Client: The target is a NIPSNAP domain-containing protein from unclassified Chloroflexota.

Target sequence: MQYINRFNVLPHKSEAFRDWLKKNDKLLHEGMPEGWQYLGTWFTVRGFGRYDCEMRYELDDYAVLGGDFGSDALQEAWLEILDSLAPNLGETYLMKSAEDISIMKGA

Starting minibinder: SKKKERMIKKMMKYFKRVILSYLKENGEDVDEDAVEELTVEEVIEIFEGSDNFFVIMFIKVLKNL

The two are predicted to dock like this:
Amino acid sequence: MQYINRFNVLPHKSEAFRDWLKKNDKLLHEGMPEGWQYLGTWFTVRGFGRYDCEMRYELDDYAVLGGDFGSDALQEAWLEILDSLAPNLGETYLMKSAEDISIMKGA
Amino acid sequence: SKKKERMIKKMMKYFKRVILSYLKENGEDVDEDAVEELTVEEVIEIFEGSDNFFVIMFIKVLKNL
């Protein structure tokens, strides 16, 4: 199950946000709590969307959203991002792959 | 602790900006002083049950401080 968070970065904070991603790349890939896998961050190059970027995660299931949210180090990294976030909340999507939705033939 | 107070202040500032942005986008007359006076408990109540990543994470941190 994929969790997608689309959001905006403040106009003058794009470099600070990119630097934050580089600084925390290992922590994001290796330090997520159980049931989460960080897949990366994408920036909008061209499109119809209202968002500058998105972060994607693979979740084991929906229930992990109610669990722990990571180490003190991960929480501090997230606190550092706050100054770069635009105040309009973005959009969140929970998505299943077509394989997960397909009824298994002859199951 | 001084670190704990800094974390709370930073998260509360963010959530108050989110509330203000939402009110302005919906054409509301914005009482900025009323938003500024919101307590930690009131902010948690406002955002409880959200499925937004930043909201879920920071509300959990606020609850555990």

Consultant: All structures and outcomes here are computed, and none has been checked by experiment.

Client: What do V18S and F54H do to the starting design?

Consultant: They make it a poorer predicted binder. In the binder's first helix, Ser18 trades valine's nonpolar contact with target Pro87 for a backbone hydrogen bond. In the fourth helix, His54 still meets target Phe7, Trp78 and Leu85, but is more polar than phenylalanine. Either mutation may suit these greasy surroundings less well.

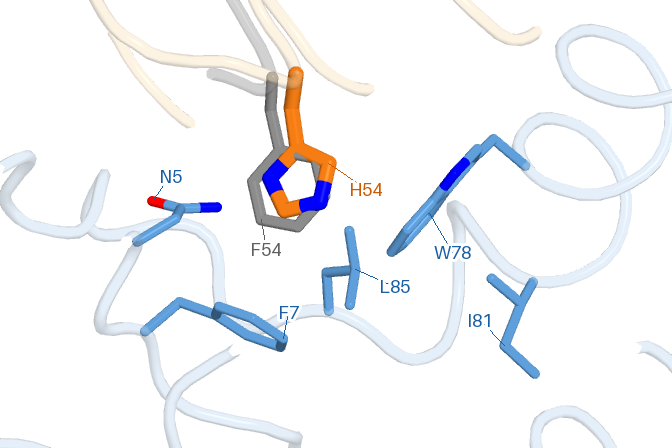
F54H beside target Phe7, Trp78 and Leu85, with the old side chain gray, the new one orange and target residues blue. Each close-up shows one of several predicted models, with close polar atoms joined by dashes; some don't hold up in repeat predictions, and the text doesn't count them.

Client: What about R17N with V18M?

Consultant: This candidate is a poorer predicted binder than the start. Arg17 only grazes the target, and asparagine does likewise. Met18 keeps valine's partners, target Pro87 and Leu89, but binder Val55 loses Leu89, so the longer side chain may disturb the local fit.

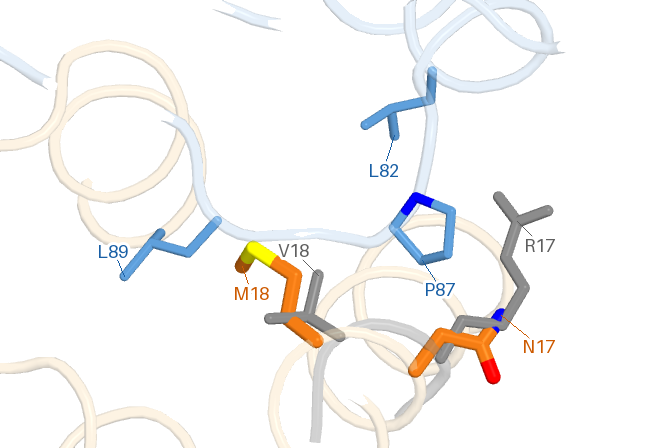
V18M and R17N near target Leu82, Pro87 and Leu89.

Client: And N52K with F53Y?

Consultant: The result is a poorer predicted binder. Lys52, in a binder loop, gains target Leu89. Tyr53 gives up phenylalanine's contacts with target Asn5, Tyr57 and Phe69 and meets Met32 and Pro33, suggesting that the hydroxyl forces the ring to shift. Binder Lys3 also loses its salt bridge to target Glu76.

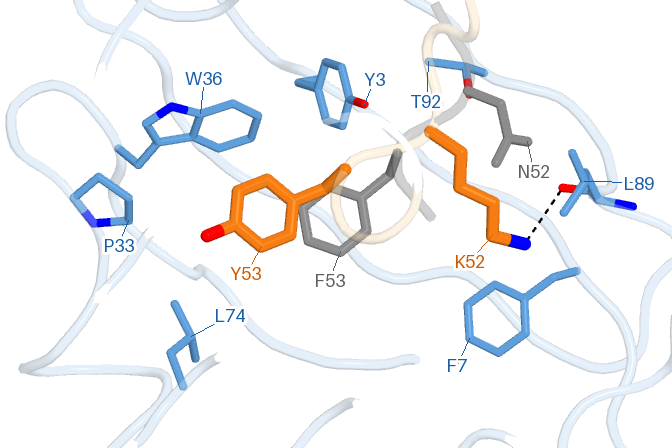
F53Y and N52K with target Tyr3, Pro33, Trp36 and Leu89.

Client: How do I56M and V61M fare?

Consultant: They give a better predicted binder, which becomes the baseline. Both lie in the fourth helix. Residue 56 switches from target Phe69 to Leu65, while Met61 keeps Gln75 and adds Leu79. Methionine's reach probably helps, though either mutation could be responsible.

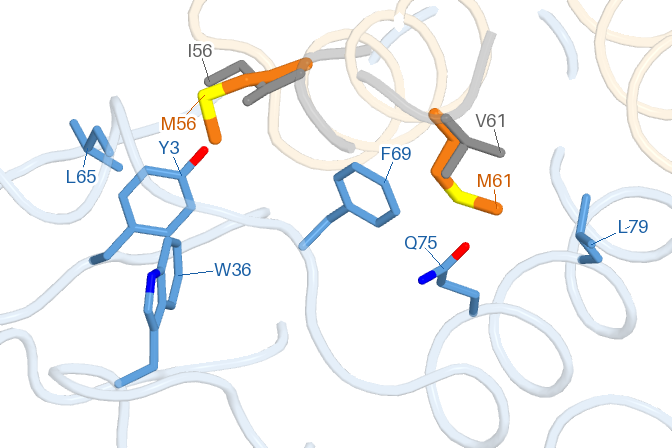
I56M and V61M among target Leu65, Phe69, Gln75 and Leu79.

Client: Suppose that baseline takes Y22Q and M56R.

Consultant: It is a comparable predicted binder, so neither is kept. Gln22 brushes target Leu89, where tyrosine had no lasting contact. Arg56 replaces packing against target Leu65 with a hydrogen bond to its backbone, perhaps an even exchange.

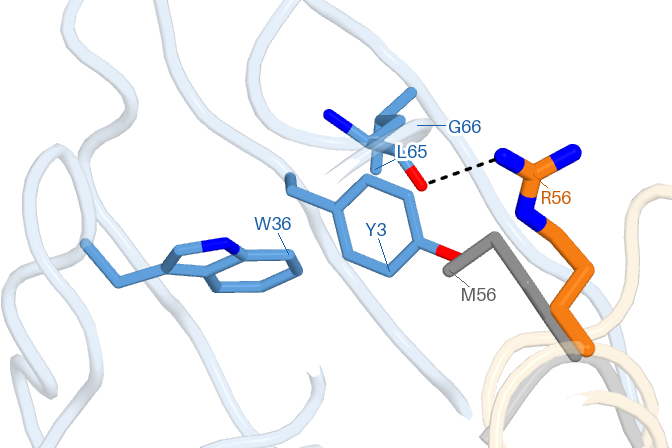
M56R near target Leu65 and Gly66.

Client: What happens with R6E and M57V?

Consultant: The candidate is neither a better nor a poorer predicted binder, and the baseline stays. Glu6 forfeits arginine's salt bridge to target Glu76, which seems dispensable. The smaller Val57 still reaches target Phe69 and Trp78.

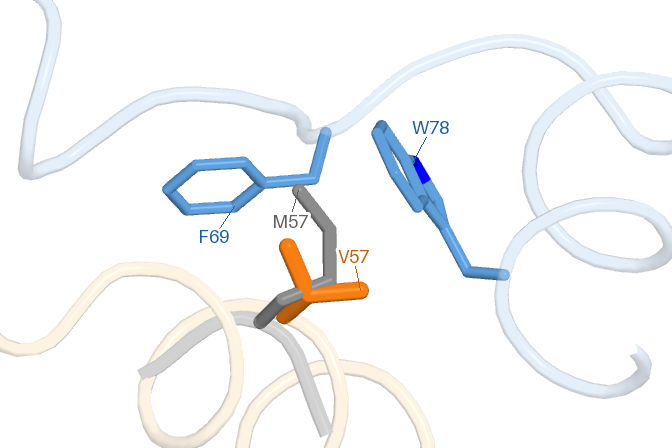
M57V beside target Phe69 and Trp78.

Client: And F54L with F58Y?

Consultant: Together they yield a poorer predicted binder. Phe54 spans target Phe7, Trp78, Ile81 and Leu85, whereas leucine retains only Trp78. Tyr58 hydrogen-bonds to the target's Trp78 backbone but loses Leu79. Thinner hydrophobic packing is the likely cost.

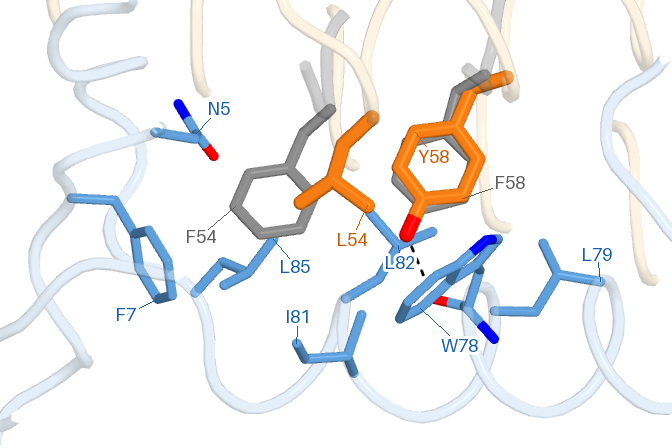
F58Y and F54L with target Phe7, Trp78, Leu79 and Leu85.

Client: How does F54Y do with N64P?

Consultant: This is a poorer predicted binder than the baseline. Tyr54 gains target Leu82 but loses Phe7, and binder Phe58 loses target Trp78. Residue 64 has no stable contact before or after, though proline could disrupt the helix end, so the cause is ambiguous.

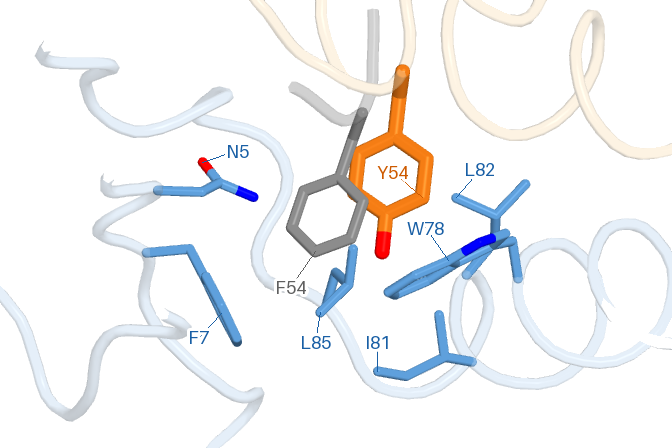
F54Y near target Phe7, Trp78, Ile81 and Leu82.

Client: What about R6A and N64Q?

Consultant: They leave an equivalent predicted binder and are not adopted. Ala6 drops the salt bridge to target Glu76, again without apparent cost. Gln64 merely skims target Gln75.

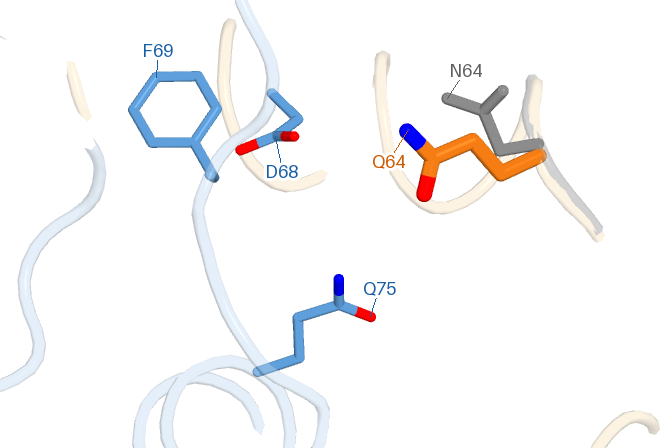
N64Q near target Phe69 and Gln75.

Client: And V18F with K60R?

Consultant: That pair makes a poorer predicted binder. The bulky Phe18 leaves target Pro87 for Asn88 while keeping Leu89. Arg60 preserves lysine's hydrogen bonds to the backbone of target Leu65 and Gly67 and adds contact with Gly66, so position 18 is the likelier problem.

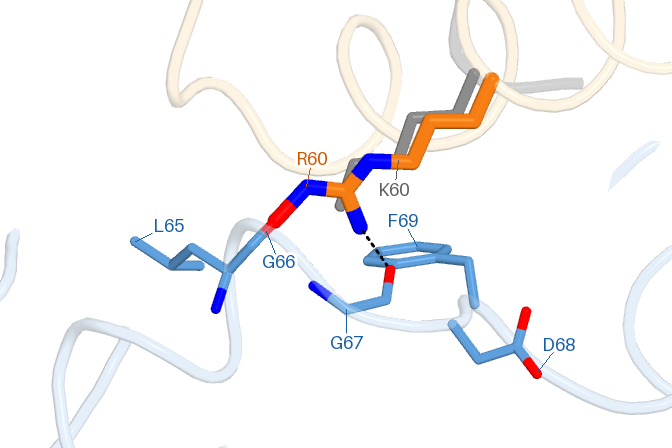
K60R beside target Leu65, Gly66, Gly67 and Phe69.

Client: What comes of M7R and K10I?

Consultant: A better predicted binder, and both join the baseline. Met7, in the first helix, simply rests against target Leu79. Arginine keeps that contact, forms salt bridges with Asp72 and Glu76, and hydrogen-bonds to Gln75. Ile10 surrenders lysine's salt bridge to target Asp83 and meets Leu82. Matching positive charge to this acidic stretch plausibly helps, although the mutations are not tested separately.

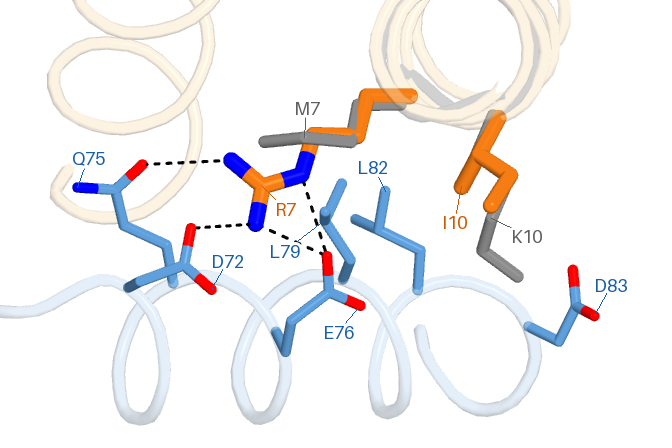
M7R and K10I facing target Asp72, Glu76, Leu82 and Asp83.

Client: How about R6D and F53L?

Consultant: The candidate is a poorer predicted binder. Asp6 loses the salt bridge to target Glu76, but that loss was tolerated earlier. Suspicion falls more on Leu53, which lacks the phenyl ring's contacts with target Phe69 and Trp78.

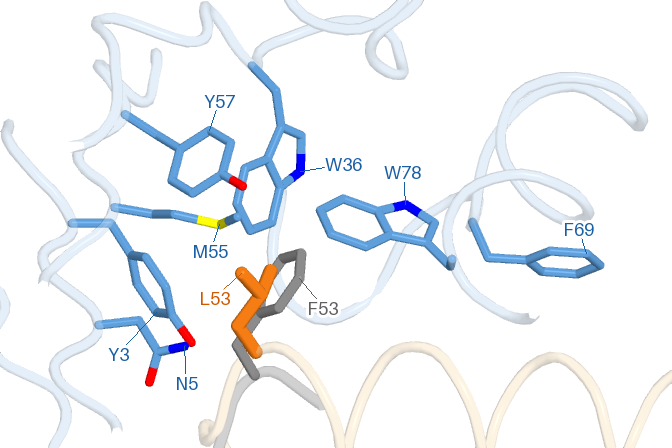
F53L among target Tyr3, Trp36, Phe69 and Trp78.

Client: And V18I with D51I?

Consultant: These produce a poorer predicted binder. Ile18 holds target Leu89 but not Pro87. In the binder loop, Ile51 keeps the backbone hydrogen bond to target Tyr3, while the one to Thr92 gives way to nonpolar contact. Either loss could matter.

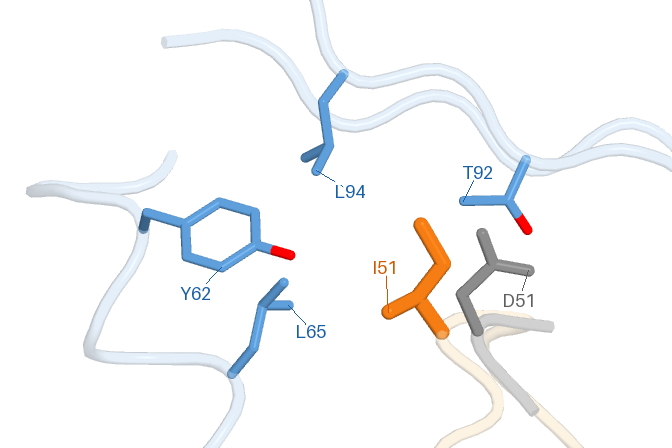
D51I near target Thr92 and Leu94.

Client: What do E25Q and F53I do?

Consultant: They make a poorer predicted binder. Gln25 loses only a glancing contact with target Asn88. Ile53, like leucine, misses target Phe69 and Trp78, suggesting that these aliphatic side chains underfill the aromatic pocket.

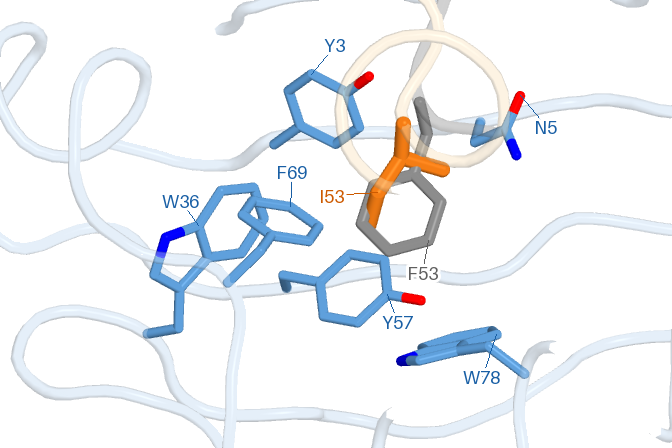
F53I with target Tyr3, Trp36, Phe69 and Trp78.

Client: And M11I with F58M?

Consultant: This candidate is a better predicted binder and takes over as the baseline. Ile11 keeps methionine's contact with target Leu79. Met58 retains target Trp78 and Leu82 but lets go of Leu79. With no contacts gained, the improvement has no evident explanation.

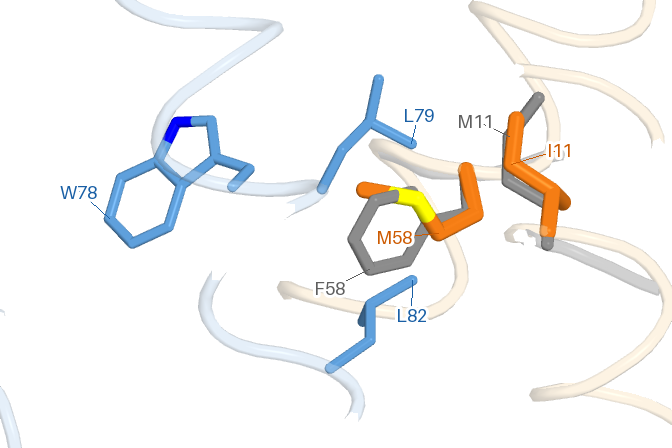
F58M and M11I beside target Trp78, Leu79 and Leu82.

Client: What about S21D and N64K?

Consultant: The design is a similar predicted binder, so the baseline stands. Asp21 lies against target Pro87 as serine does. Lys64 gains target Phe69, without evident benefit.

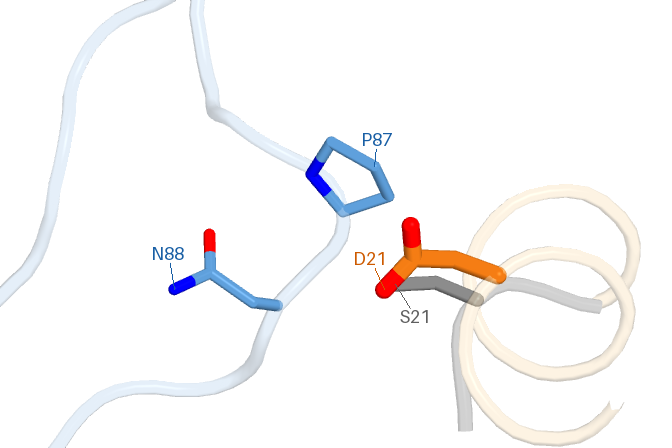
S21D near target Pro87 and Asn88.

Client: And D29K with S50V?

Consultant: It comes out an equally good predicted binder, and neither loop mutation is kept. Residue 29 stays clear of the target, and Val50 just grazes target Leu89. Binder residues 51 and 53 lose their backbone hydrogen bonds to the target, with no clear penalty.

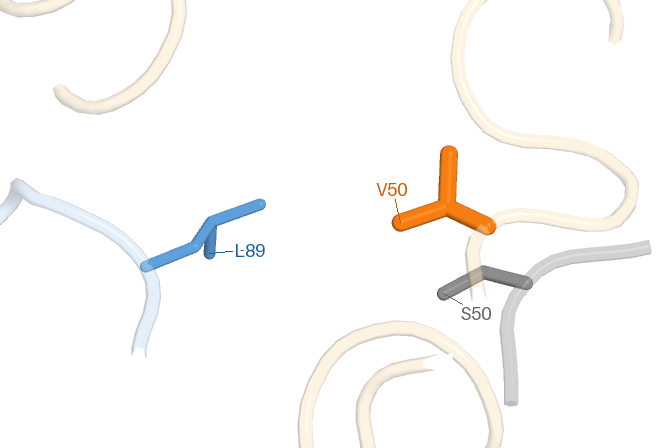
S50V near target Leu89.

Client: Which design is best overall?

Consultant: The one carrying M7R, K10I, M11I, I56M, F58M and V61M. It is a far better predicted binder than the start, with a confidently modelled interface.

Final sequence: SKKKERRIKIIMKYFKRVILSYLKENGEDVDEDAVEELTVEEVIEIFEGSDNFFVMMMIKMLKNL

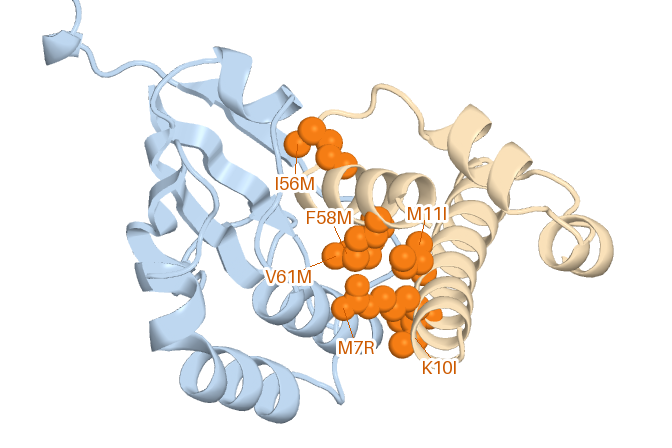
The final complex, with the target pale blue, the binder pale orange and side chains that differ from the start as orange spheres.

Client: So what does this target want from a binder?

Consultant: The predictions favor a hydrophobic core with positive charge alongside. Binder Phe53 sits among target Tyr3, Trp36, Tyr57 and Trp78, and Phe54 against Phe7, Trp78, Ile81 and Leu85. Compact Val18 suits target Pro87 and Leu89. The best design covers target Trp78, Leu79 and Leu82 using methionines at 58 and 61 and isoleucines at 10 and 11, and binder Arg7 pairs with target Asp72 and Glu76. Binder positions 6, 21, 56 and 57 appear more forgiving.

The predictions argue against polar or aliphatic replacements at 53 and 54, tyrosine included, and against serine or larger residues at 18. Every mutation came with a partner, however, so these preferences for single positions remain inferences.